The surface that the binder covered on this PilZ domain-containing protein from Bacillales had two parts: a loop near the N terminus, rich in aromatic residues, and a helical stretch near the C terminus that mixed aliphatic and charged side chains.

Target sequence: MLYKRTEYFRYTFGEPLEAEFRIFKAEGQSNPGECKMLDLSPGGAKLYSTYDIPVGQRDVRLSLKFTVYNYPLDIYGKVLWKKPFNQGHMYGFEFEEDRKLGELIIGELKLRRRAEADAER

Starting minibinder, 70 residues: SIEGLSDEDKKEVEDLMDQFKAQLEEVPPENVEAFAADVVNFFDQLFPPELGEYFLLLFNEEMKEYRARQ

Folding the sequences together gives this model.
Amino acid sequence: MLYKRTEYFRYTFGEPLEAEFRIFKAEGQSNPGECKMLDLSPGGAKLYSTYDIPVGQRDVRLSLKFTVYNYPLDIYGKVLWKKPFNQGHMYGFEFEEDRKLGELIIGELKLRRRAEADAER
Amino acid sequence: SIEGLSDEDKKEVEDLMDQFKAQLEEVPPENVEAFAADVVNFFDQLFPPELGEYFLLLFNEEMKEYRARQ
């Protein structure tokens, strides 16, 4: 039986990562919206967007599309909370469970950090 | 080995240790041991062995200090 984790280490980007979301509701899906990813873990991400994204609504599912280094990721999930910030909101985004997702994210972060270290030489 | 690490390698580990330290202060005490285990697993996958050794050195020192101030 798998145990549940309540806290994950969150990797904070030096520069926020560009990302794109879509909202899926019973009446259809939204056009894509822009957001910035401030941190990332195997279980979720912190986002900023000027779009107003619903929190806690039934039958609302999001997808989040981003590339950490080279492998494009397109992950379903939901917004757990939002908080006003500047001209938009900060959002806590939780990924749907996927056993391989954590390995992919950590692998991409490893490659990204290597590239950043090489560029700073 | 740790002695073979460049200053750049040490800084890479130390930057991530700073993120860990900041997050550790936000974790409810009842969740700290599970969080710490997840951190070790995350960084064991992230780092090659020699950087992983340096990380574990710093990590173990921080956890000792954290537990002492609780």

All structures and binding effects described here were computed, not measured, and may be mistaken.

Two binder helices formed the starting interface. Both met the target loop around Phe9, while the first also reached target Arg113 and the second lay against target Ile106, Leu109 and Lys110. Each candidate was made by mutating the current lead, the best binder so far, and was compared with it.

The first candidate was p.Leu16Tyr + p.Phe42Tyr. Binder Leu16 had rested against target Tyr11 and Arg113, and binder Phe42 against target Phe9, Pro42, Ile106 and Leu109. The pair underperformed in silico and gave no reliable pose. Added bulk or hydroxyl groups may have suited these largely nonpolar contacts poorly, though neither mutation could be singled out.

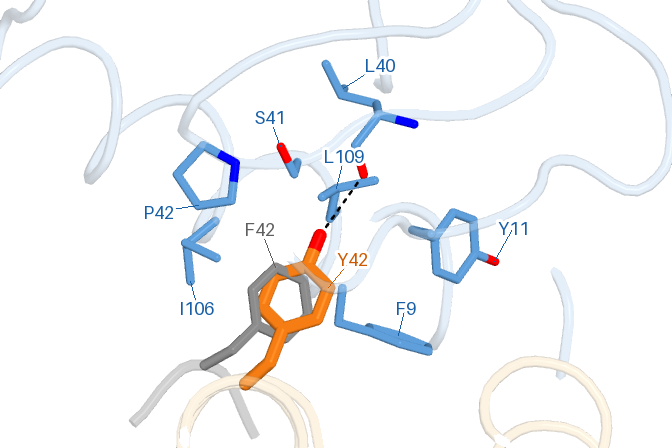
The p.Phe42Tyr site with target Phe9, Pro42, Ile106 and Leu109, showing the old side chain in gray, the new in orange and target residues in blue. The close-ups each come from a single predicted structure, whose polar contacts are dashed; only those that persist from model to model count as bonds in the text.

In p.Leu16Glu, an acid replaced the same leucine beside target Tyr11 and Arg113. The modelled interaction became much weaker, and the binder's placement was uncertain. Any attraction to the arginine apparently failed to repay the loss of hydrophobic packing.

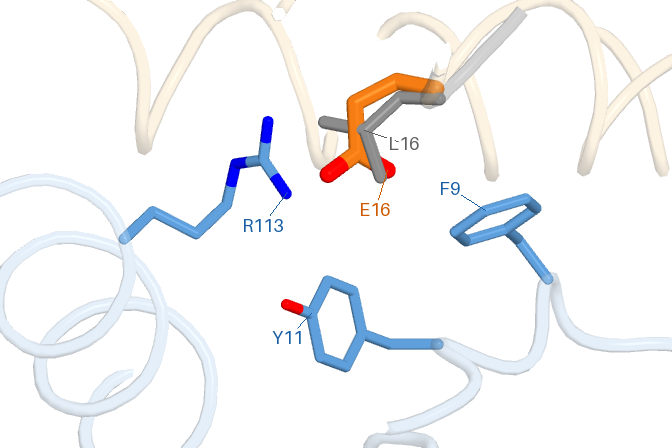
Mutation p.Leu16Glu, overlaid on the earlier pose, with target Phe9, Tyr11 and Arg113.

The mutation p.Glu26Tyr removed a first-helix carboxylate that had formed a salt bridge with target Arg10. By the model, this candidate was far less likely to bind. No dependable pose emerged, but the lost charge pairing was a plausible cause.

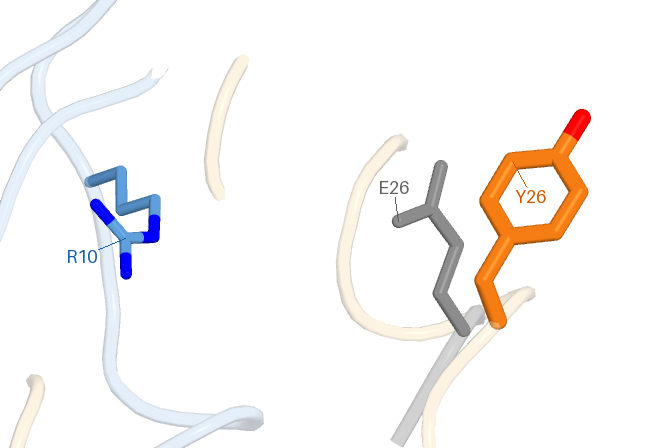
Mutation p.Glu26Tyr beside target Arg10.

Next, p.Phe20Tyr + p.Val39Trp altered two neighbours of target Phe9, which binder Phe20 had grazed and binder Val39 had packed against. The candidate underperformed in silico and could not be placed reliably. Tryptophan may have been too large, or the new hydroxyl unwelcome.

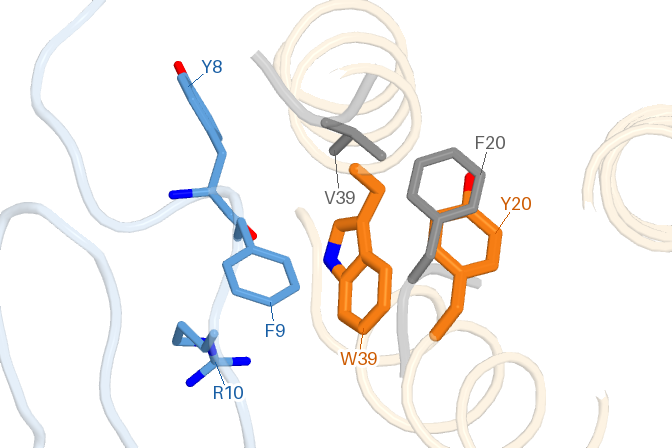
Mutations p.Phe20Tyr + p.Val39Trp with target Tyr8, Phe9 and Arg10.

The candidate p.Phe42Thr + p.Leu46Asp changed two second-helix residues that had both covered target Ile106 and Leu109, the leucine also reaching target Lys110. Predicted binding weakened sharply, leaving no trustworthy pose. Small polar side chains probably made a poor cover for this hydrophobic patch.

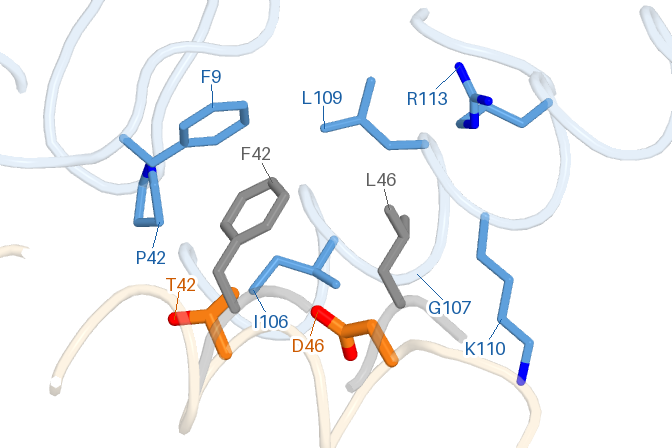
Mutations p.Phe42Thr + p.Leu46Asp, overlaid on the earlier pose, with target Phe9, Ile106, Leu109 and Lys110.

With p.Phe43Tyr, a hydroxyl was added to a second-helix ring that had leaned on target Phe9. The modelled interaction got weaker, and its geometry was unresolved. Burying a hydroxyl without a hydrogen-bond partner is costly, which may have been the difficulty.

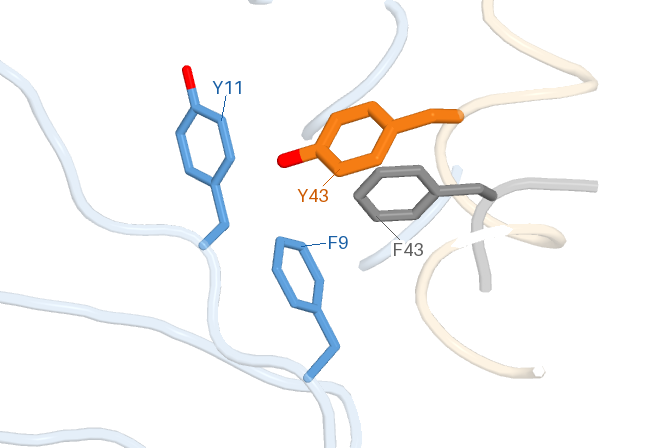
Mutation p.Phe43Tyr near target Phe9 and Tyr11.

The mutation p.Gln23Tyr replaced a first-helix glutamine that had contacted target Phe9 and Arg10 and hydrogen-bonded to the latter's backbone. It underperformed severely in silico, with no settled pose. A rigid aromatic side chain presumably could not reproduce the amide's bond to the main chain.

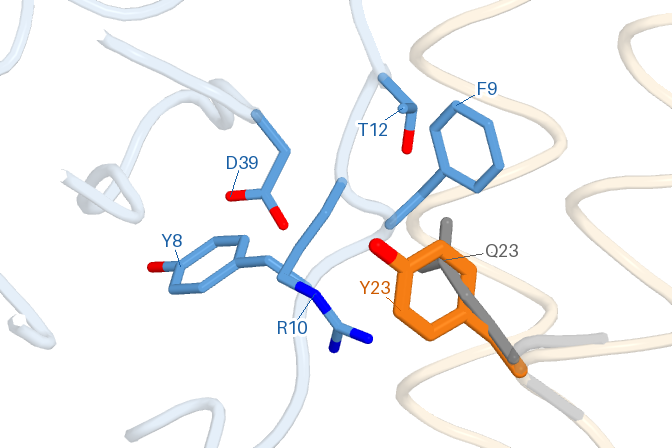
Mutation p.Gln23Tyr, overlaid on the earlier pose, with target Phe9, Arg10 and Thr12.

In p.Leu46Arg, a positive charge took the place of the leucine lying on target Ile106, Leu109 and Lys110. The model judged binding much less likely and offered no firm placement. Arginine probably matched the nonpolar patch badly and may have been repelled by target Lys110 and Arg113.

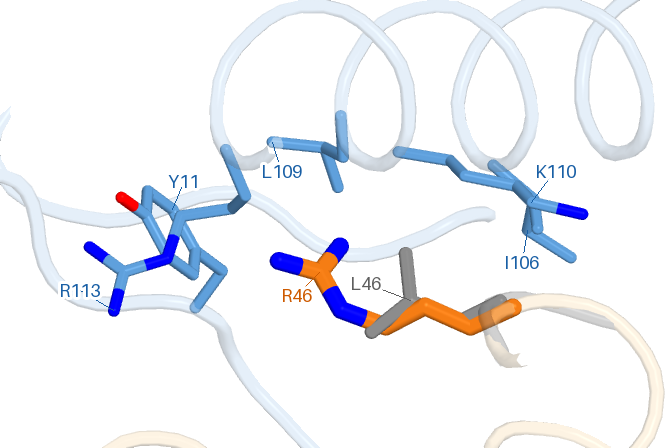
Mutation p.Leu46Arg with target Ile106, Leu109, Lys110 and Arg113.

The candidate p.Phe42Asp exchanged the ring nestled among target Phe9, Pro42, Ile106 and Leu109 for a short acid. The computed interaction weakened, and the starting design remained the current lead. The pose was uncertain, but a carboxylate would be expensive to strip of water in such surroundings.

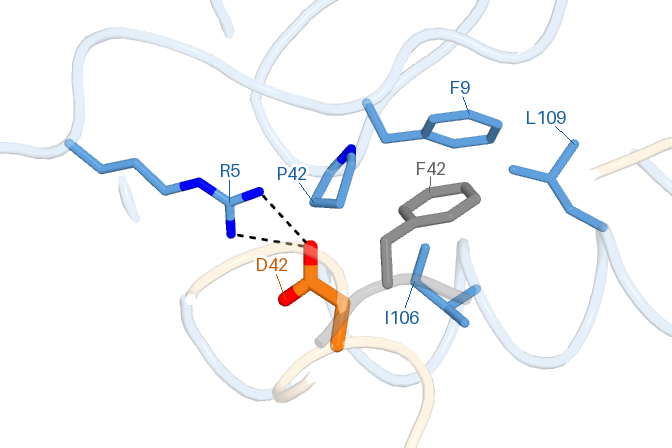
Mutation p.Phe42Asp among target Phe9, Pro42, Ile106 and Leu109.

The mutation p.Asp38Asn neutralized a second-helix residue that had formed a salt bridge with target Arg5, touched target Tyr8 and hydrogen-bonded to the backbone of target Phe9. This candidate outperformed the starting design by a wide margin in silico and became the current lead. Binder Asn38 lost the salt bridge, stayed against target Tyr8 and bonded instead to the backbone of target Glu7. An amide can both donate and accept hydrogen bonds, which may have suited the loop's main chain better than a charge did.

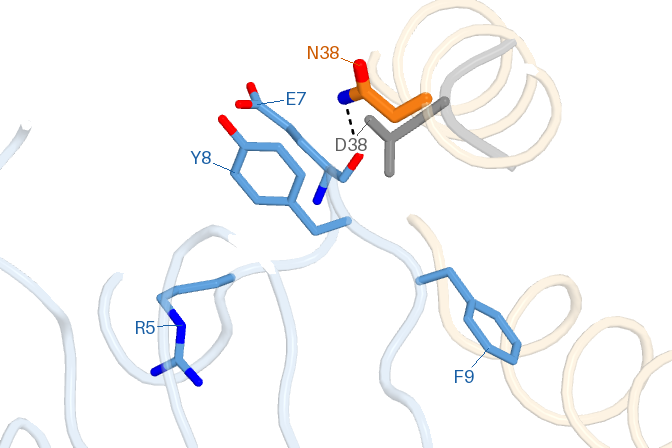
Mutation p.Asp38Asn with target Arg5, Glu7, Tyr8 and Phe9.

On that background, p.Leu16Ile + p.Phe43Leu changed the leucine touching target Tyr11 and Arg113 and the ring touching target Phe9. Binding became less likely, by the model. Both new side chains met target Phe9, and binder Ile16 kept target Tyr11 but lost Arg113. Since both stayed hydrophobic, shape probably mattered at one or both sites.

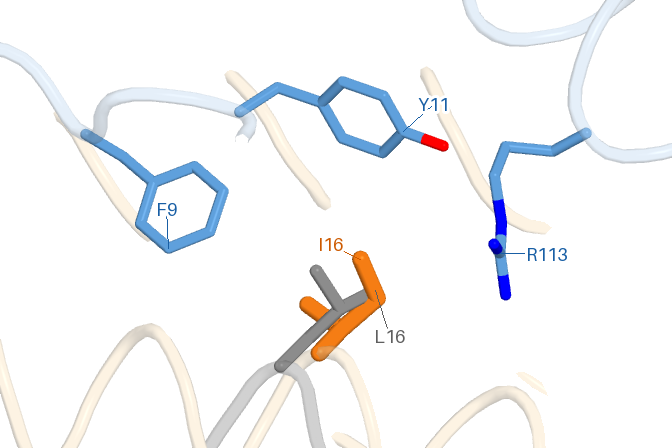
Mutation p.Leu16Ile with target Phe9, Tyr11 and Arg113.

The pair p.Pro28Tyr + p.Asn38Val replaced a binder loop proline that had only brushed target Thr6, along with the asparagine contacting target Glu7 and Tyr8. The modelled interaction was far weaker and had no reliable geometry. Valine's side chain cannot hydrogen-bond, a likely cost, although losing proline could also have loosened the binder's loop.

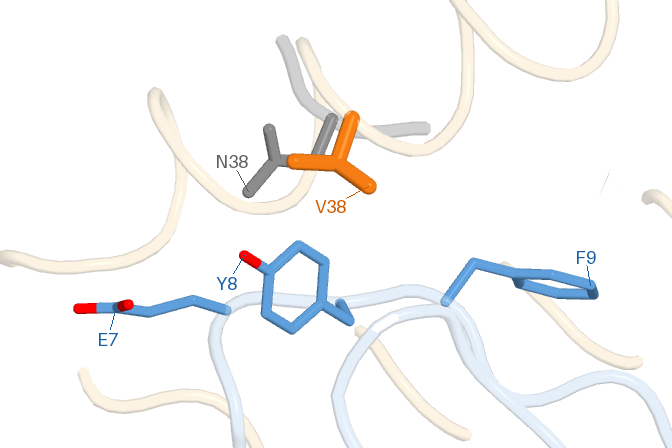
Mutation p.Asn38Val, overlaid on the earlier pose, with target Glu7, Tyr8 and Phe9.

In p.Phe35Asn, an amide replaced a second-helix ring that had lain across target Glu7 and Tyr8. The candidate underperformed the current lead in silico. Binder Asn35 bonded to the backbone of target Thr6, and binder Leu16 gained contact with target Phe9, but these gains apparently did not offset the lost aromatic packing.

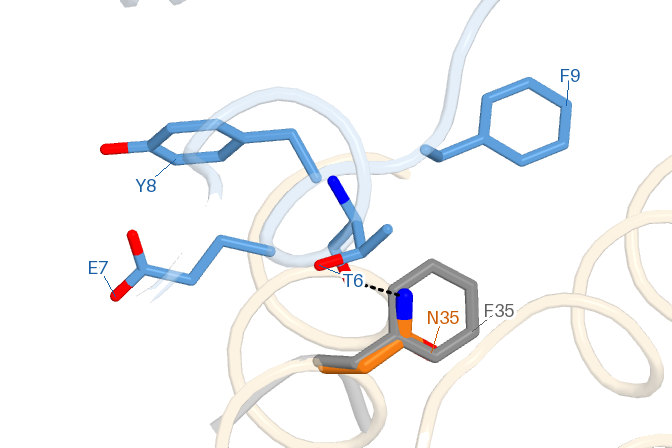
Mutation p.Phe35Asn along target Thr6, Glu7, Tyr8 and Phe9.

Next came p.Glu8Val + p.Val39Phe. Binder Glu8, in the first helix, had lacked a consistent target contact, and binder Val39 only skimmed target Phe9 in the current lead. The modelled interaction got stronger, and both mutations were carried forward. Binder Val8 reached target Glu120, while binder Phe39 settled against target Phe9.

Elsewhere, binder Leu16 traded target Tyr11 and Arg113 for Phe9, binder Asn38 moved its hydrogen bond to the backbone of target Phe9, and the backbone of binder Leu46 bonded to target Arg113. Fuller enclosure of target Phe9 was a plausible explanation, but either mutation could have contributed.

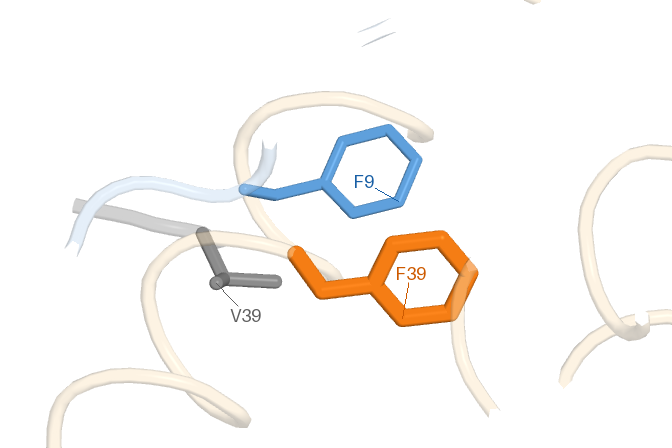
Mutation p.Val39Phe beside target Phe9.

The mutation p.Phe42Trp enlarged a ring that now touched target Phe9, Tyr11 and Ile106. By the model, the candidate was less likely to bind. Yet tryptophan kept those partners, added target Ser41, Pro42 and Leu109, and bonded to the backbone of target Phe9. Binder Val8 and Glu12 also reached target Ala117, while binder Leu46 lost target Ile106. Crowding was possible, but the contacts did not clearly explain the result.

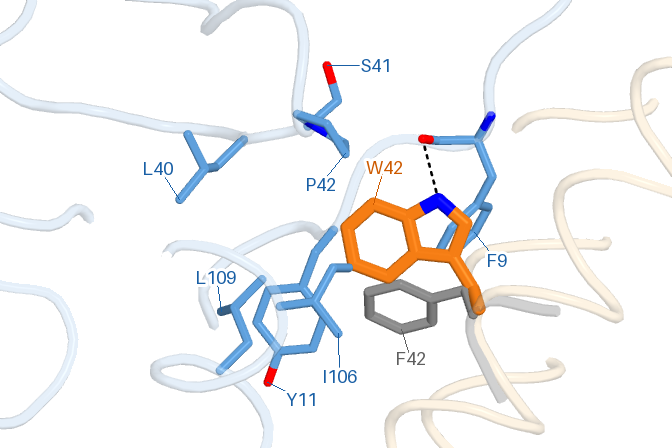
Mutation p.Phe42Trp with target Phe9, Tyr11, Ser41, Pro42, Ile106 and Leu109.

With p.Gln45Lys, a charge was introduced where the second helix rested on target Ile106. Predicted binding was essentially unchanged, and the mutation was not kept. Lysine made the same contact, perhaps because both side chains offer a run of methylene groups.

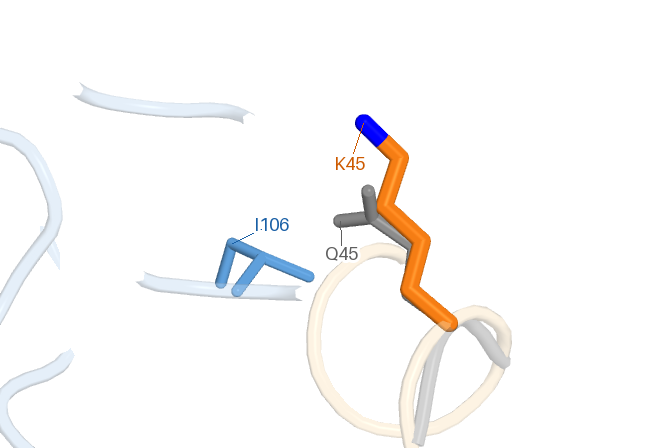
Mutation p.Gln45Lys beside target Ile106.

The candidate p.Phe20Ser shrank a residue that had made only glancing contact with target Phe9. It underperformed in silico. Serine still touched that ring, so the interface gave no clear reason; the binder's phenylalanine may have supported its own fold.

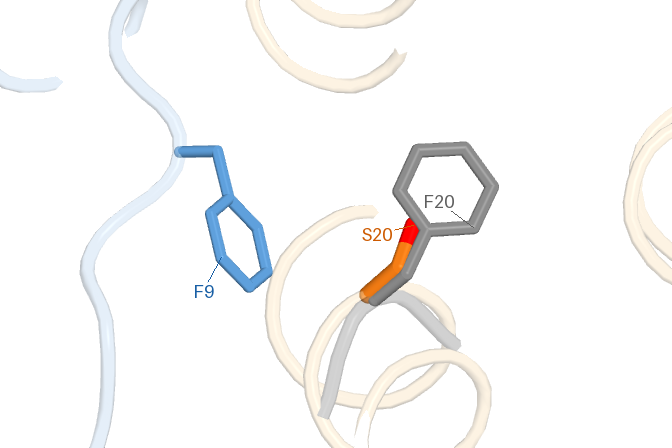
Mutation p.Phe20Ser near target Phe9.

In p.Glu12Asp + p.Phe42Tyr, the original glutamate had packed and formed a salt bridge with target Arg113, and the phenylalanine had touched target Phe9, Tyr11 and Ile106. The modelled interaction weakened greatly. Binder Asp12 kept only the salt bridge, and binder Tyr42 lost target Tyr11. The shorter acid, the added hydroxyl or both could have been responsible.

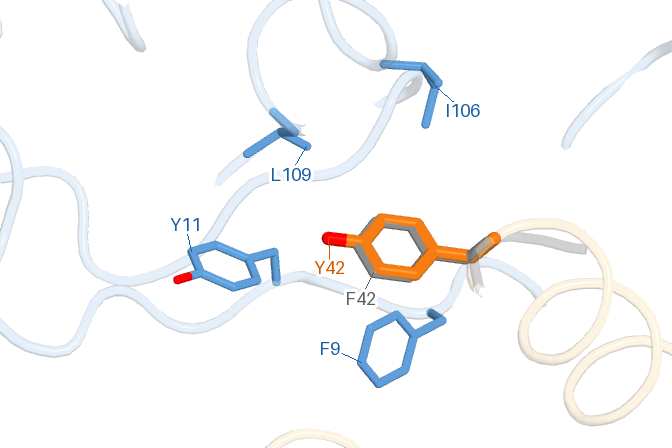
Mutation p.Phe42Tyr with target Phe9, Tyr11, Ile106 and Leu109.

The mutation p.Leu46Val shortened a residue that had covered target Ile106, Leu109 and Lys110 while its backbone bonded to target Arg113. This candidate outperformed the current lead in silico and replaced it. Valine lay against target Ile106, Leu109 and Arg113. Binder Pro48 also met that arginine, binder Glu12 ceased packing against it but kept the salt bridge, and binder Leu16 regained target Tyr11. A smaller side chain that remained nonpolar may have let the surfaces fit more closely.

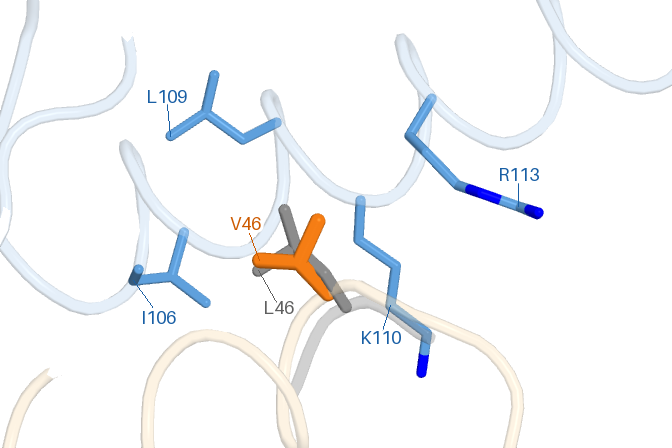
Mutation p.Leu46Val with target Ile106, Leu109, Lys110 and Arg113.

The best design overall therefore carried p.Glu8Val + p.Asp38Asn + p.Val39Phe + p.Leu46Val. By the model, it was far more likely to bind than the starting design, and its interface was predicted with confidence.

Final sequence: SIEGLSDVDKKEVEDLMDQFKAQLEEVPPENVEAFAANFVNFFDQVFPPELGEYFLLLFNEEMKEYRARQ

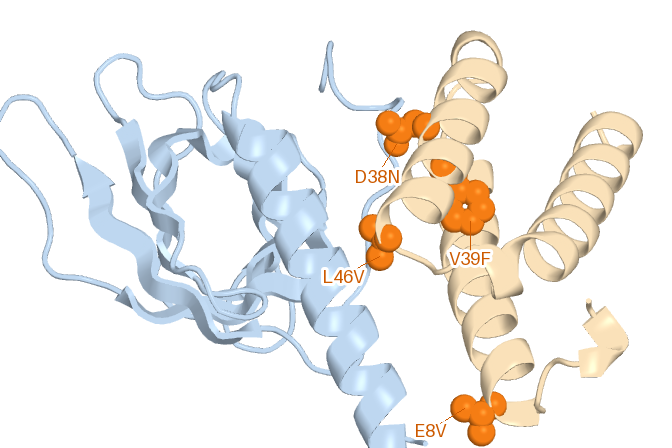
The final complex, with the target in pale blue, the binder in pale orange and side chains that differ from the start as orange spheres.

The predictions favored a binder that surrounded target Phe9 with hydrophobic side chains, notably Leu16, Phe35, Phe39 and Phe42, while the amides of binder Gln19, Gln23 and Asn38 bonded to the target loop's backbone. Asparagine in place of aspartate at position 38 gave the clearest gain. Against target Ile106 and Leu109, they favored phenylalanine at binder position 42 and a compact nonpolar residue at 46, whereas position 45 accepted glutamine or lysine. They also supported keeping binder Glu12, opposite target Arg113, and binder Glu26, although the latter's salt bridge was absent from the final interface. Binder Val8 and Phe39 were tested only together, and Val8 had no steady contact in the final model.

The changes to avoid, by these predictions, were charges at binder positions 16, 42 and 46, small polar replacements for the rings at 20 and 35, tyrosine at 23, 26 or 43, and tryptophan at 42, despite its extra contacts. Tyrosine at 42 was also suspect, though it was never tried alone.